Mutating a nanobody against a bacterial nucleotidyltransferase domain-containing protein

Target sequence: MDIESIKNIVAQWADSEPLVTKAYIFGSRARGDYRKDSDLDVAIEIEMEPGDESKLATWLCEKQGLEESLSRLIPYDLQLEYLNGDETPNVLSGVERESRPGKTGQWHK

Starting nanobody: DVQLQASGGGSVQAGGSLRLSCVASQNLLSFANIGWYRQVPGSQRERVALIAGDFIYYAGSVEGRFTISRDNAKNSIYLQMNNLKPEDSAVYYCRAYLGQEYWGQGTQVTVSS

In silico complex, binder last:
Amino acid sequence: MDIESIKNIVAQWADSEPLVTKAYIFGSRARGDYRKDSDLDVAIEIEMEPGDESKLATWLCEKQGLEESLSRLIPYDLQLEYLNGDETPNVLSGVERESRPGKTGQWHK
Amino acid sequence: DVQLQASGGGSVQAGGSLRLSCVASQNLLSFANIGWYRQVPGSQRERVALIAGDFIYYAGSVEGRFTISRDNAKNSIYLQMNNLKPEDSAVYYCRAYLGQEYWGQGTQVTVSS
Repeated sequence: MDIESIKNIVAQWADSEPLVTKAYIFGSRARGDYRKDSDLDVAIEIEMEPGDESKLATWLCEKQGLEESLSRLIPYDLQLEYLNGDETPNVLSGVERESRPGKTGQWHK
Repeated sequence: DVQLQASGGGSVQAGGSLRLSCVASQNLLSFANIGWYRQVPGSQRERVALIAGDFIYYAGSVEGRFTISRDNAKNSIYLQMNNLKPEDSAVYYCRAYLGQEYWGQGTQVTVSS
């Protein structure tokens, strides 16, 4: 499956998920140096559910369901990551390096 | 086909206790998450308590007063609600995730001053 097909699947998935506000493909598939069996790395920004104390709380509650719903749409092992600016510095660094302006694999609601 | 049946609501004086039950039509371990939400008319439905694998969540407004638990043999989760306050009055819903969201019908909790 090529990167444009993966981008479209992730974009449609993110649009179908009320909690997801932004999605980014990063890692080896964004760089183009992936193996056939490489994981798909996706970072998401989310809204906080009403009543939750933080976006992190929402993420921990919903992570497994979000992983399940996206994993069924792709033929790769999924690595789904939570992105919240400087609170998630390792994910932020990976997304900034590998999803920079002019690269594919970004989706904004 | 996931079905969720909530029960145990009722009327109680402030400071009282109630225990809600939710019976699922299948094994609780199959759900990515399962828990309790509540809604006051005119407001958004909000998460109260939830189990997601080893993670247990409580809303700040109920932490220390409410306890979620599960009985896997009965495919049931419970919400023990202690020291109830008038602001806890709402319709309480059971919700689970398995490929998509599933909601039970609500059970009314009414706490009088």

The site on this nucleotidyltransferase domain-containing protein comprised a helical stretch from Ala57 to Ser69, the loop from Glu49 to Glu53, and nearby Glu17. It was largely acidic, with a small nonpolar patch at Ala57, Leu60 and Cys61. Numbering runs sequentially along each chain, without an antibody scheme.

All structures and binding effects here were computed, and none were measured. Each round mutated the template, meaning the best design so far.

Round 1. If I had to sum up the prediction for Y57S/R95Y, it'd be "far worse". Binder Tyr57 had hydrogen-bonded to target Asp52 and the Gly51 backbone while resting against Ala57 and Cys61, and binder Arg95 had formed a salt bridge with target Glu62. The variant had no reliable pose, so I couldn't divide the blame.

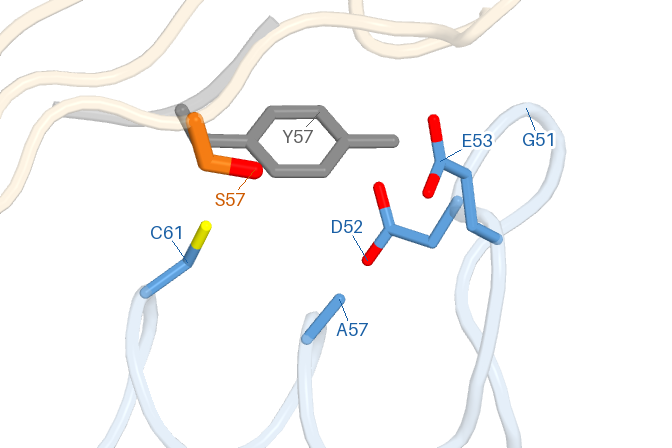
Y57S overlaid on the template's pose near target Gly51, Asp52 and Cys61, with the old side chain gray, the new one orange and target residues blue. Only one of the repeated predictions is pictured each time, with dashes for its possible hydrogen bonds; the text counts only contacts that most of the models share.

Round 2. In the Y97L/G99T variant, the binder's predicted hold was much weaker. In CDR3, Tyr97 had lain against target Gly65, and the Gly99 backbone had hydrogen-bonded to target Glu68. Losing a flat ring or a flexible glycine may have spoiled that fit, but no convincing complex emerged.

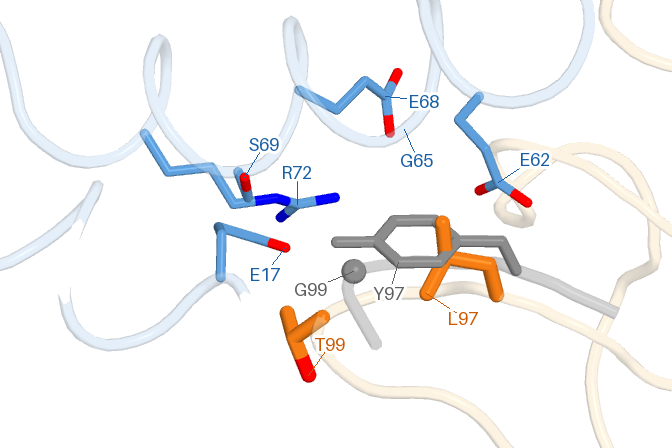
Y97L/G99T near target Glu17, Gly65 and Glu68.

Round 3. L50A/Y58K was expected to leave binding about as it was, and wasn't kept. Binder Ala50 scarcely reached target Cys61, where leucine had packed, and binder Asn33 lost its hydrogen bond to that residue's backbone. Binder Ala52 settled against Cys61, perhaps compensating. Position 58 made no steady contact either way.

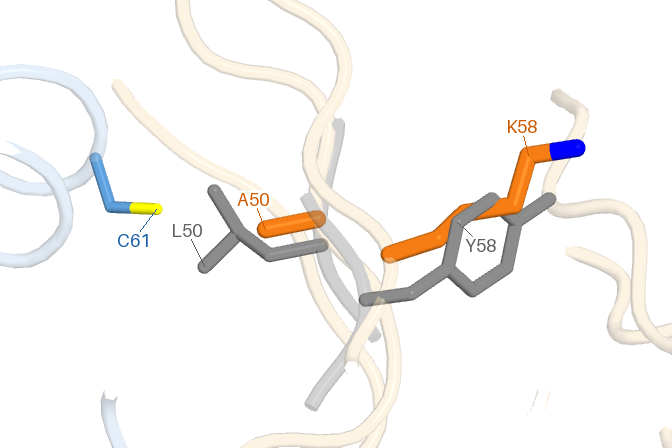
L50A/Y58K with target Cys61.

Round 4. Due to L50K/F55V, the modelled interaction was badly undermined. Binder Leu50 and Phe55 had both covered target Cys61, with Phe55 also reaching Leu60. A charge and a shorter side chain probably suited this nonpolar patch poorly, though the variant couldn't be placed with confidence.

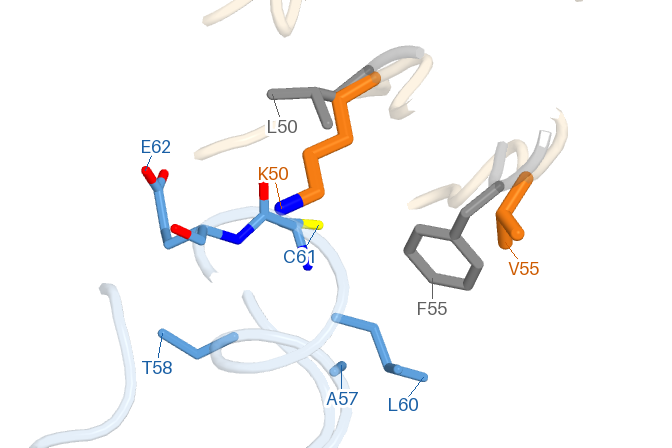
L50K/F55V overlaid on the template's pose near target Leu60 and Cys61.

Round 5. Edited by G53S/R95Q, the binder was predicted to bind far less strongly, with no dependable pose. Binder Gly53 had only grazed target Gln64, whereas Arg95 had paired with target Glu62. I suspected the lost charge, since glutamine cannot form a salt bridge.

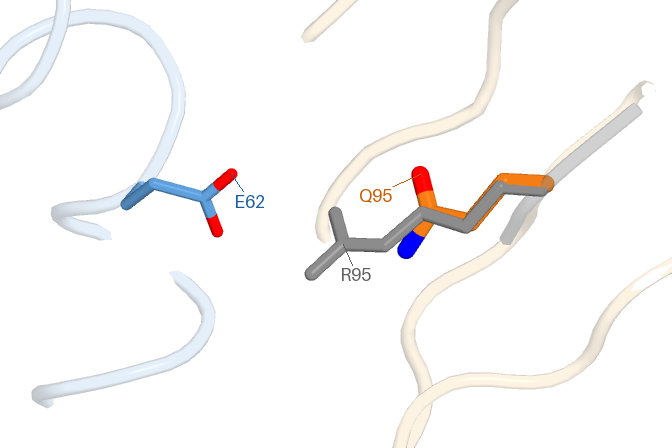
R95Q overlaid on the template's pose beside target Glu62.

Round 6. My summary of the prediction for F55L/G99K would be "much worse". It removed the binder's ring from target Leu60 and Cys61 and replaced the glycine whose backbone bonded to target Glu68. Where the new side chains sat remained uncertain.

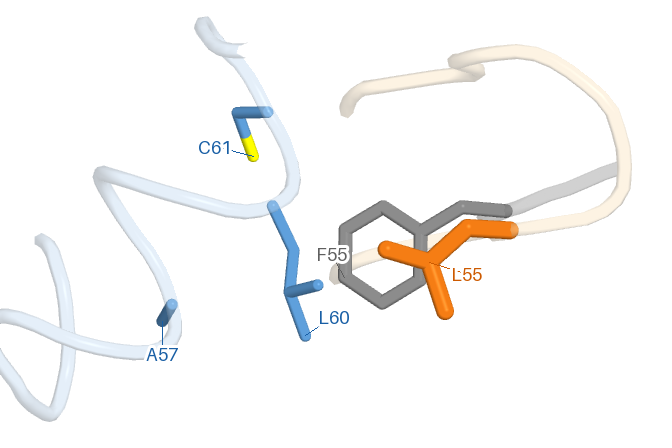
F55L overlaid on the template's pose near target Ala57, Leu60 and Cys61.

Round 7. In the A52S/L98R variant, the computed hold was stronger, making it the template. Binder Ser52, like the alanine, only brushed target Cys61 and Gln64. Binder Arg98 skimmed target Glu68, as leucine had, and also Arg72. These contacts didn't explain the gain, although extra positive charge may have suited the acidic site.

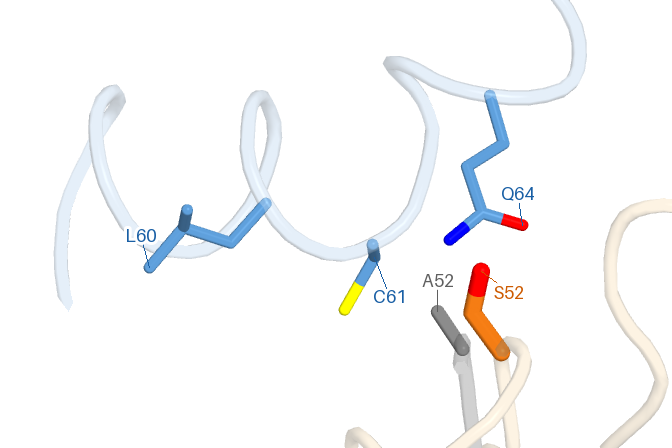
A52S near target Leu60, Cys61 and Gln64.

Round 8. A59N/Y97R was expected to improve binding, and both mutations were carried forward. Binder Asn59 packed against target Gly51 and hydrogen-bonded to its backbone, which alanine hadn't done. Binder Arg97 stayed on target Gly65 and replaced tyrosine's hydrogen bond to target Glu17 with a salt bridge. Either mutation could have supplied the gain.

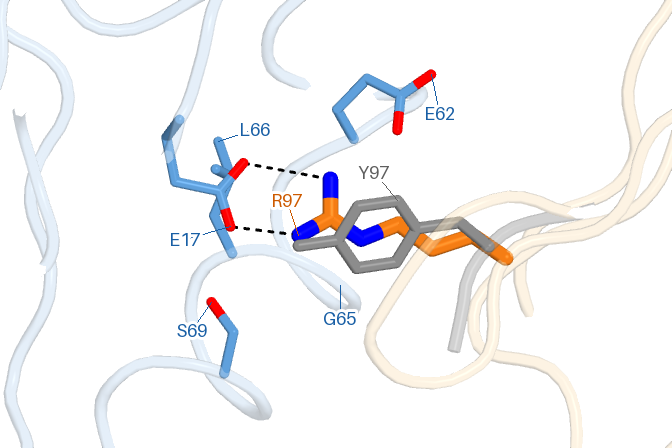
Y97R near target Glu17, Glu62 and Gly65.

Round 9. Due to S52Y/G53L, the predicted interaction was undermined. Binder Tyr52 leaned on target Gln64, which serine had barely met, but Leu53 found no steady partner and binder Arg47 stopped packing against target Asp52. The added bulk may have shifted the fit.

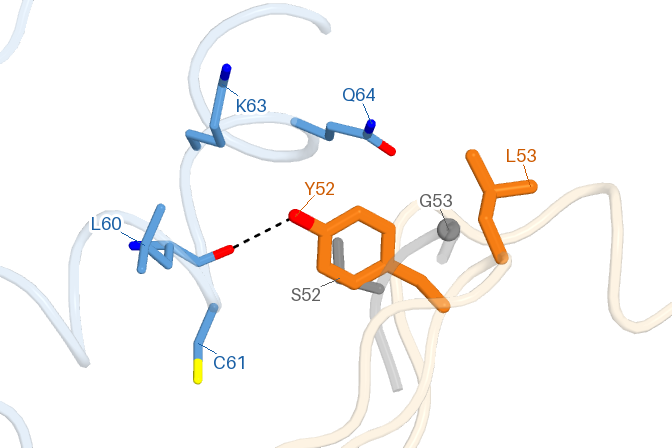
S52Y/G53L near target Leu60, Cys61 and Gln64.

Round 10. With G53E/Y57W, the binder was expected to bind far less strongly. Binder Trp57 still met target Asp52 and Cys61 but lacked tyrosine's hydrogen bonds to the target's Gly51 and Glu53 backbones. The new glutamate made no lasting contact, and the binder's framework lost packing against target Glu49, Pro50 and Asp52. Crowding or charge repulsion could have contributed.

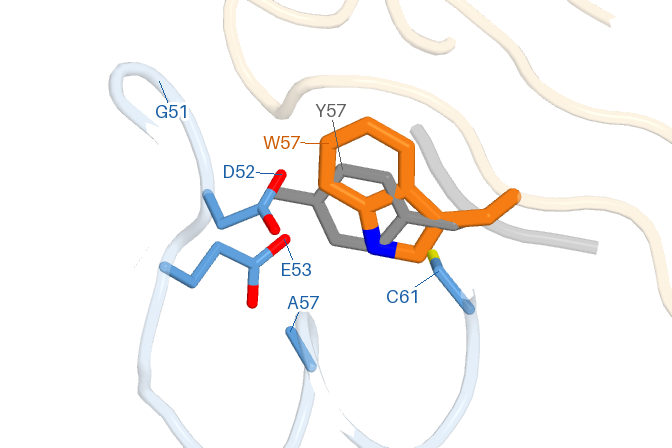
Y57W near target Gly51, Asp52, Glu53 and Cys61.

Round 11. Summed up briefly, Y57F/R95W was predicted to be far worse, and gave no trustworthy pose. Binder position 57 lost the hydroxyl that could bond to the target loop, while position 95 lost the charge that had paired with target Glu62.

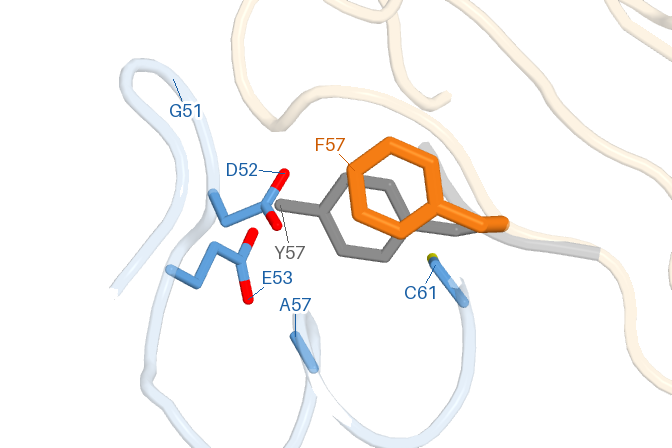
Y57F near target Gly51, Asp52 and Glu53.

Round 12. In the Y57K/R97F variant, the modelled hold was much weaker, with no clear placement. The binder gave up both the tyrosine against the target loop and the arginine bridging to target Glu17. Its net charge was unchanged, suggesting that overall charge alone wasn't enough.

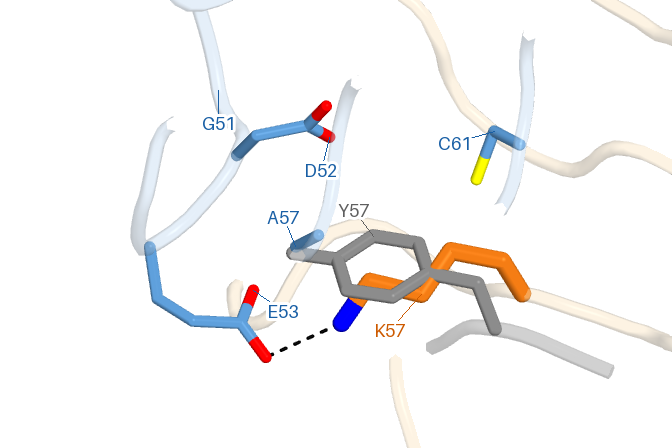
Y57K near target Asp52, Glu53 and Ala57.

Round 13. R95L/R97M was expected to weaken binding severely. The salt bridges to target Glu62 and Glu17 vanished and the binder sat differently, with its Met97 against target Ser69, Arg72 and Leu73 and its Leu95 lacking a steady partner. The arginines had probably helped set the orientation.

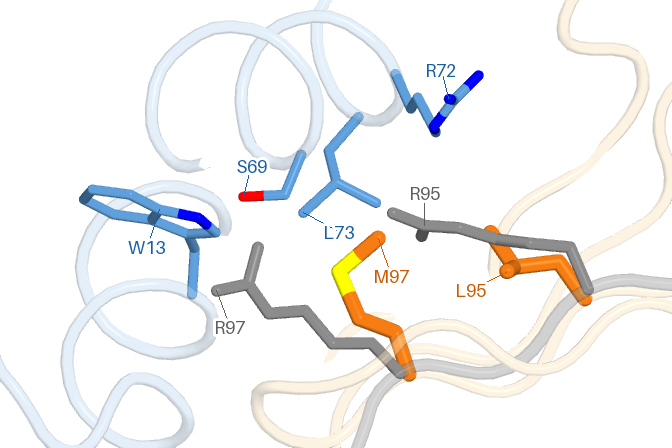
R95L/R97M near target Trp13, Ser69, Arg72 and Leu73, with the old binder laid onto the variant's pose.

Round 14. Due to N33S/Y57S, the computed interaction was reinforced, and this became the template. Both serines only grazed the target. Gone were binder Asn33's hydrogen bonds to target Cys61 and Glu62, Tyr57's to the target loop, and Asn59's to target Gly51. In exchange, binder Ser52 packed against target Cys61, binder Arg97 reached target Leu66, and binder Glu63 no longer sat near the like-charged target Glu53. Smaller side chains may have let the binder settle better, though the contacts only partly explained it. In hindsight, R95Y looked the likelier culprit in round 1, albeit on a different template.

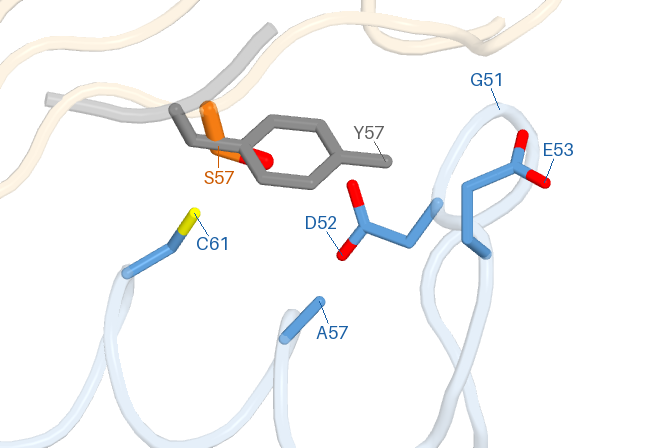
Y57S near target Asp52, Ala57 and Cys61.

Round 15. Once edited by F55G/N59A, the binder was predicted to bind much less strongly, and its pose was unresolved. Binder Phe55 had covered target Leu60 and Cys61, and Asn59 had rested on target Gly51. Trimming both presumably removed too much contact surface.

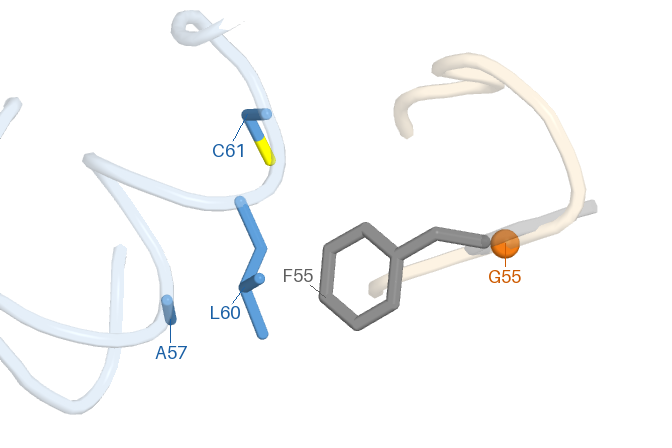
F55G overlaid on the template's pose near target Ala57, Leu60 and Cys61.

Round 16. For S52H/R97L, I'd sum up the prediction as "far worse". Binder Arg97 had by now been bridging target Glu17 and Glu62 while lying across Gly65 and Leu66. Leucine couldn't pair with those acids, and histidine may have been too large for serine's spot against target Cys61. There was no reliable pose to check.

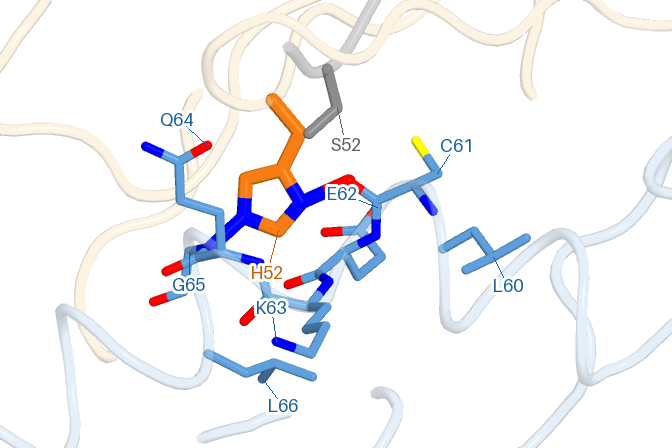
S52H near target Leu60, Cys61 and Gln64.

Round 17. In the S52P/R97Y variant, the expected hold was far weaker, without a settled pose. Restoring tyrosine removed the charge facing target Glu17 and Glu62, while proline may have strained the binder's CDR2 backbone beside target Cys61.

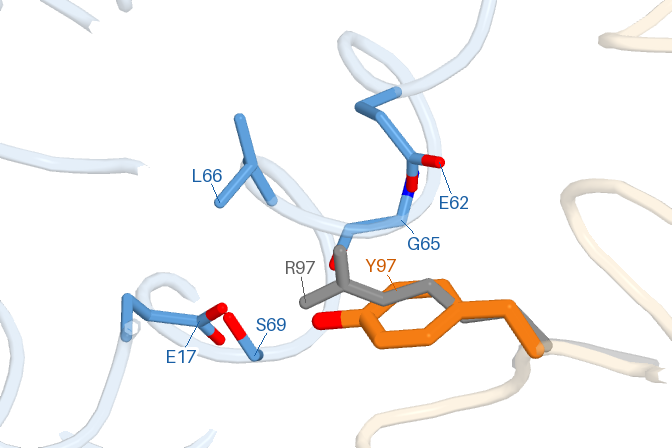
R97Y overlaid on the template's pose near target Glu17, Glu62 and Gly65.

Round 18. A32N/L50V was expected to weaken binding. Binder Asn32 kept alanine's contact with target Gln64 and added Gly65, binder Val50 stayed on target Cys61, and binder Ser52 gained a hydrogen bond to the Cys61 backbone. The contacts didn't account for the decline.

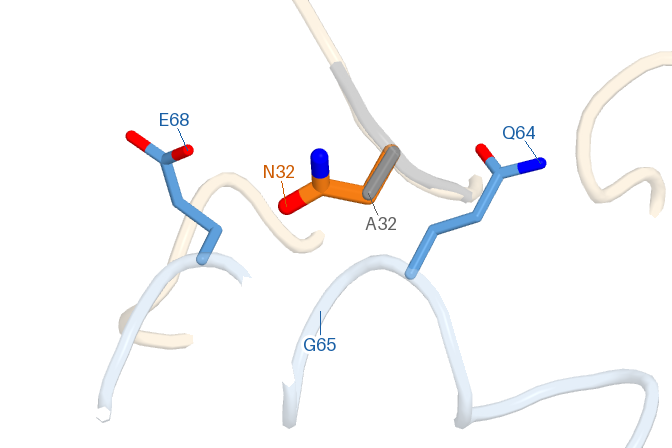
A32N near target Gln64, Gly65 and Glu68.

Round 19. Due to S52L/G99H, the predicted interaction was heavily undermined. Binder Ser52 had fitted against target Cys61, and Gly99 had skimmed target Gly65, Glu68 and Ser69. Larger residues may have crowded the helix, but no credible complex was available to confirm it.

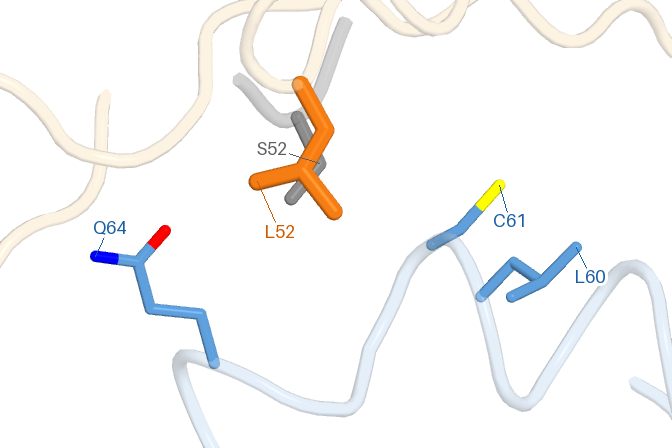
S52L near target Leu60, Cys61 and Gln64.

The best design came from round 14 and carried N33S/A52S/Y57S/A59N/Y97R/L98R. It was predicted to bind far better than the starting nanobody, with a confidently modelled interface.

Final sequence: DVQLQASGGGSVQAGGSLRLSCVASQNLLSFASIGWYRQVPGSQRERVALISGDFISYNGSVEGRFTISRDNAKNSIYLQMNNLKPEDSAVYYCRARRGQEYWGQGTQVTVSS

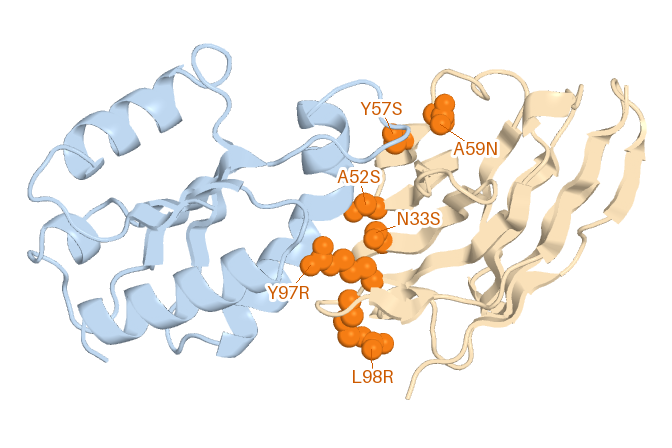
The final complex, with the target pale blue, the binder pale orange and side chains that differ from the start as orange spheres.

For this target, the predictions favored well-placed positive charge in CDR3: Arg95 paired with target Glu62, Arg97 bridging target Glu17 and Glu62, and Arg98 against target Glu68. They also favored keeping the binder's nonpolar Leu50 and aromatic Phe55 over the target's Leu60 and Cys61 patch, with small residues at binder positions 32, 33, 52, 53, 57 and 99. Binder Asn59 and the framework's Gln44, Glu46, Arg47 and Gly60 held the target loop, with Arg47 bridging to target Asp52 and Glu62, though those framework residues were never varied.

The predictions argued against removing the charge at binder position 95 or 97, shrinking Phe55, or putting bulk or proline at 52. Extra hydrogen bonds were no guarantee of better predicted binding. Since every round changed two residues, these single-position preferences remain inferences.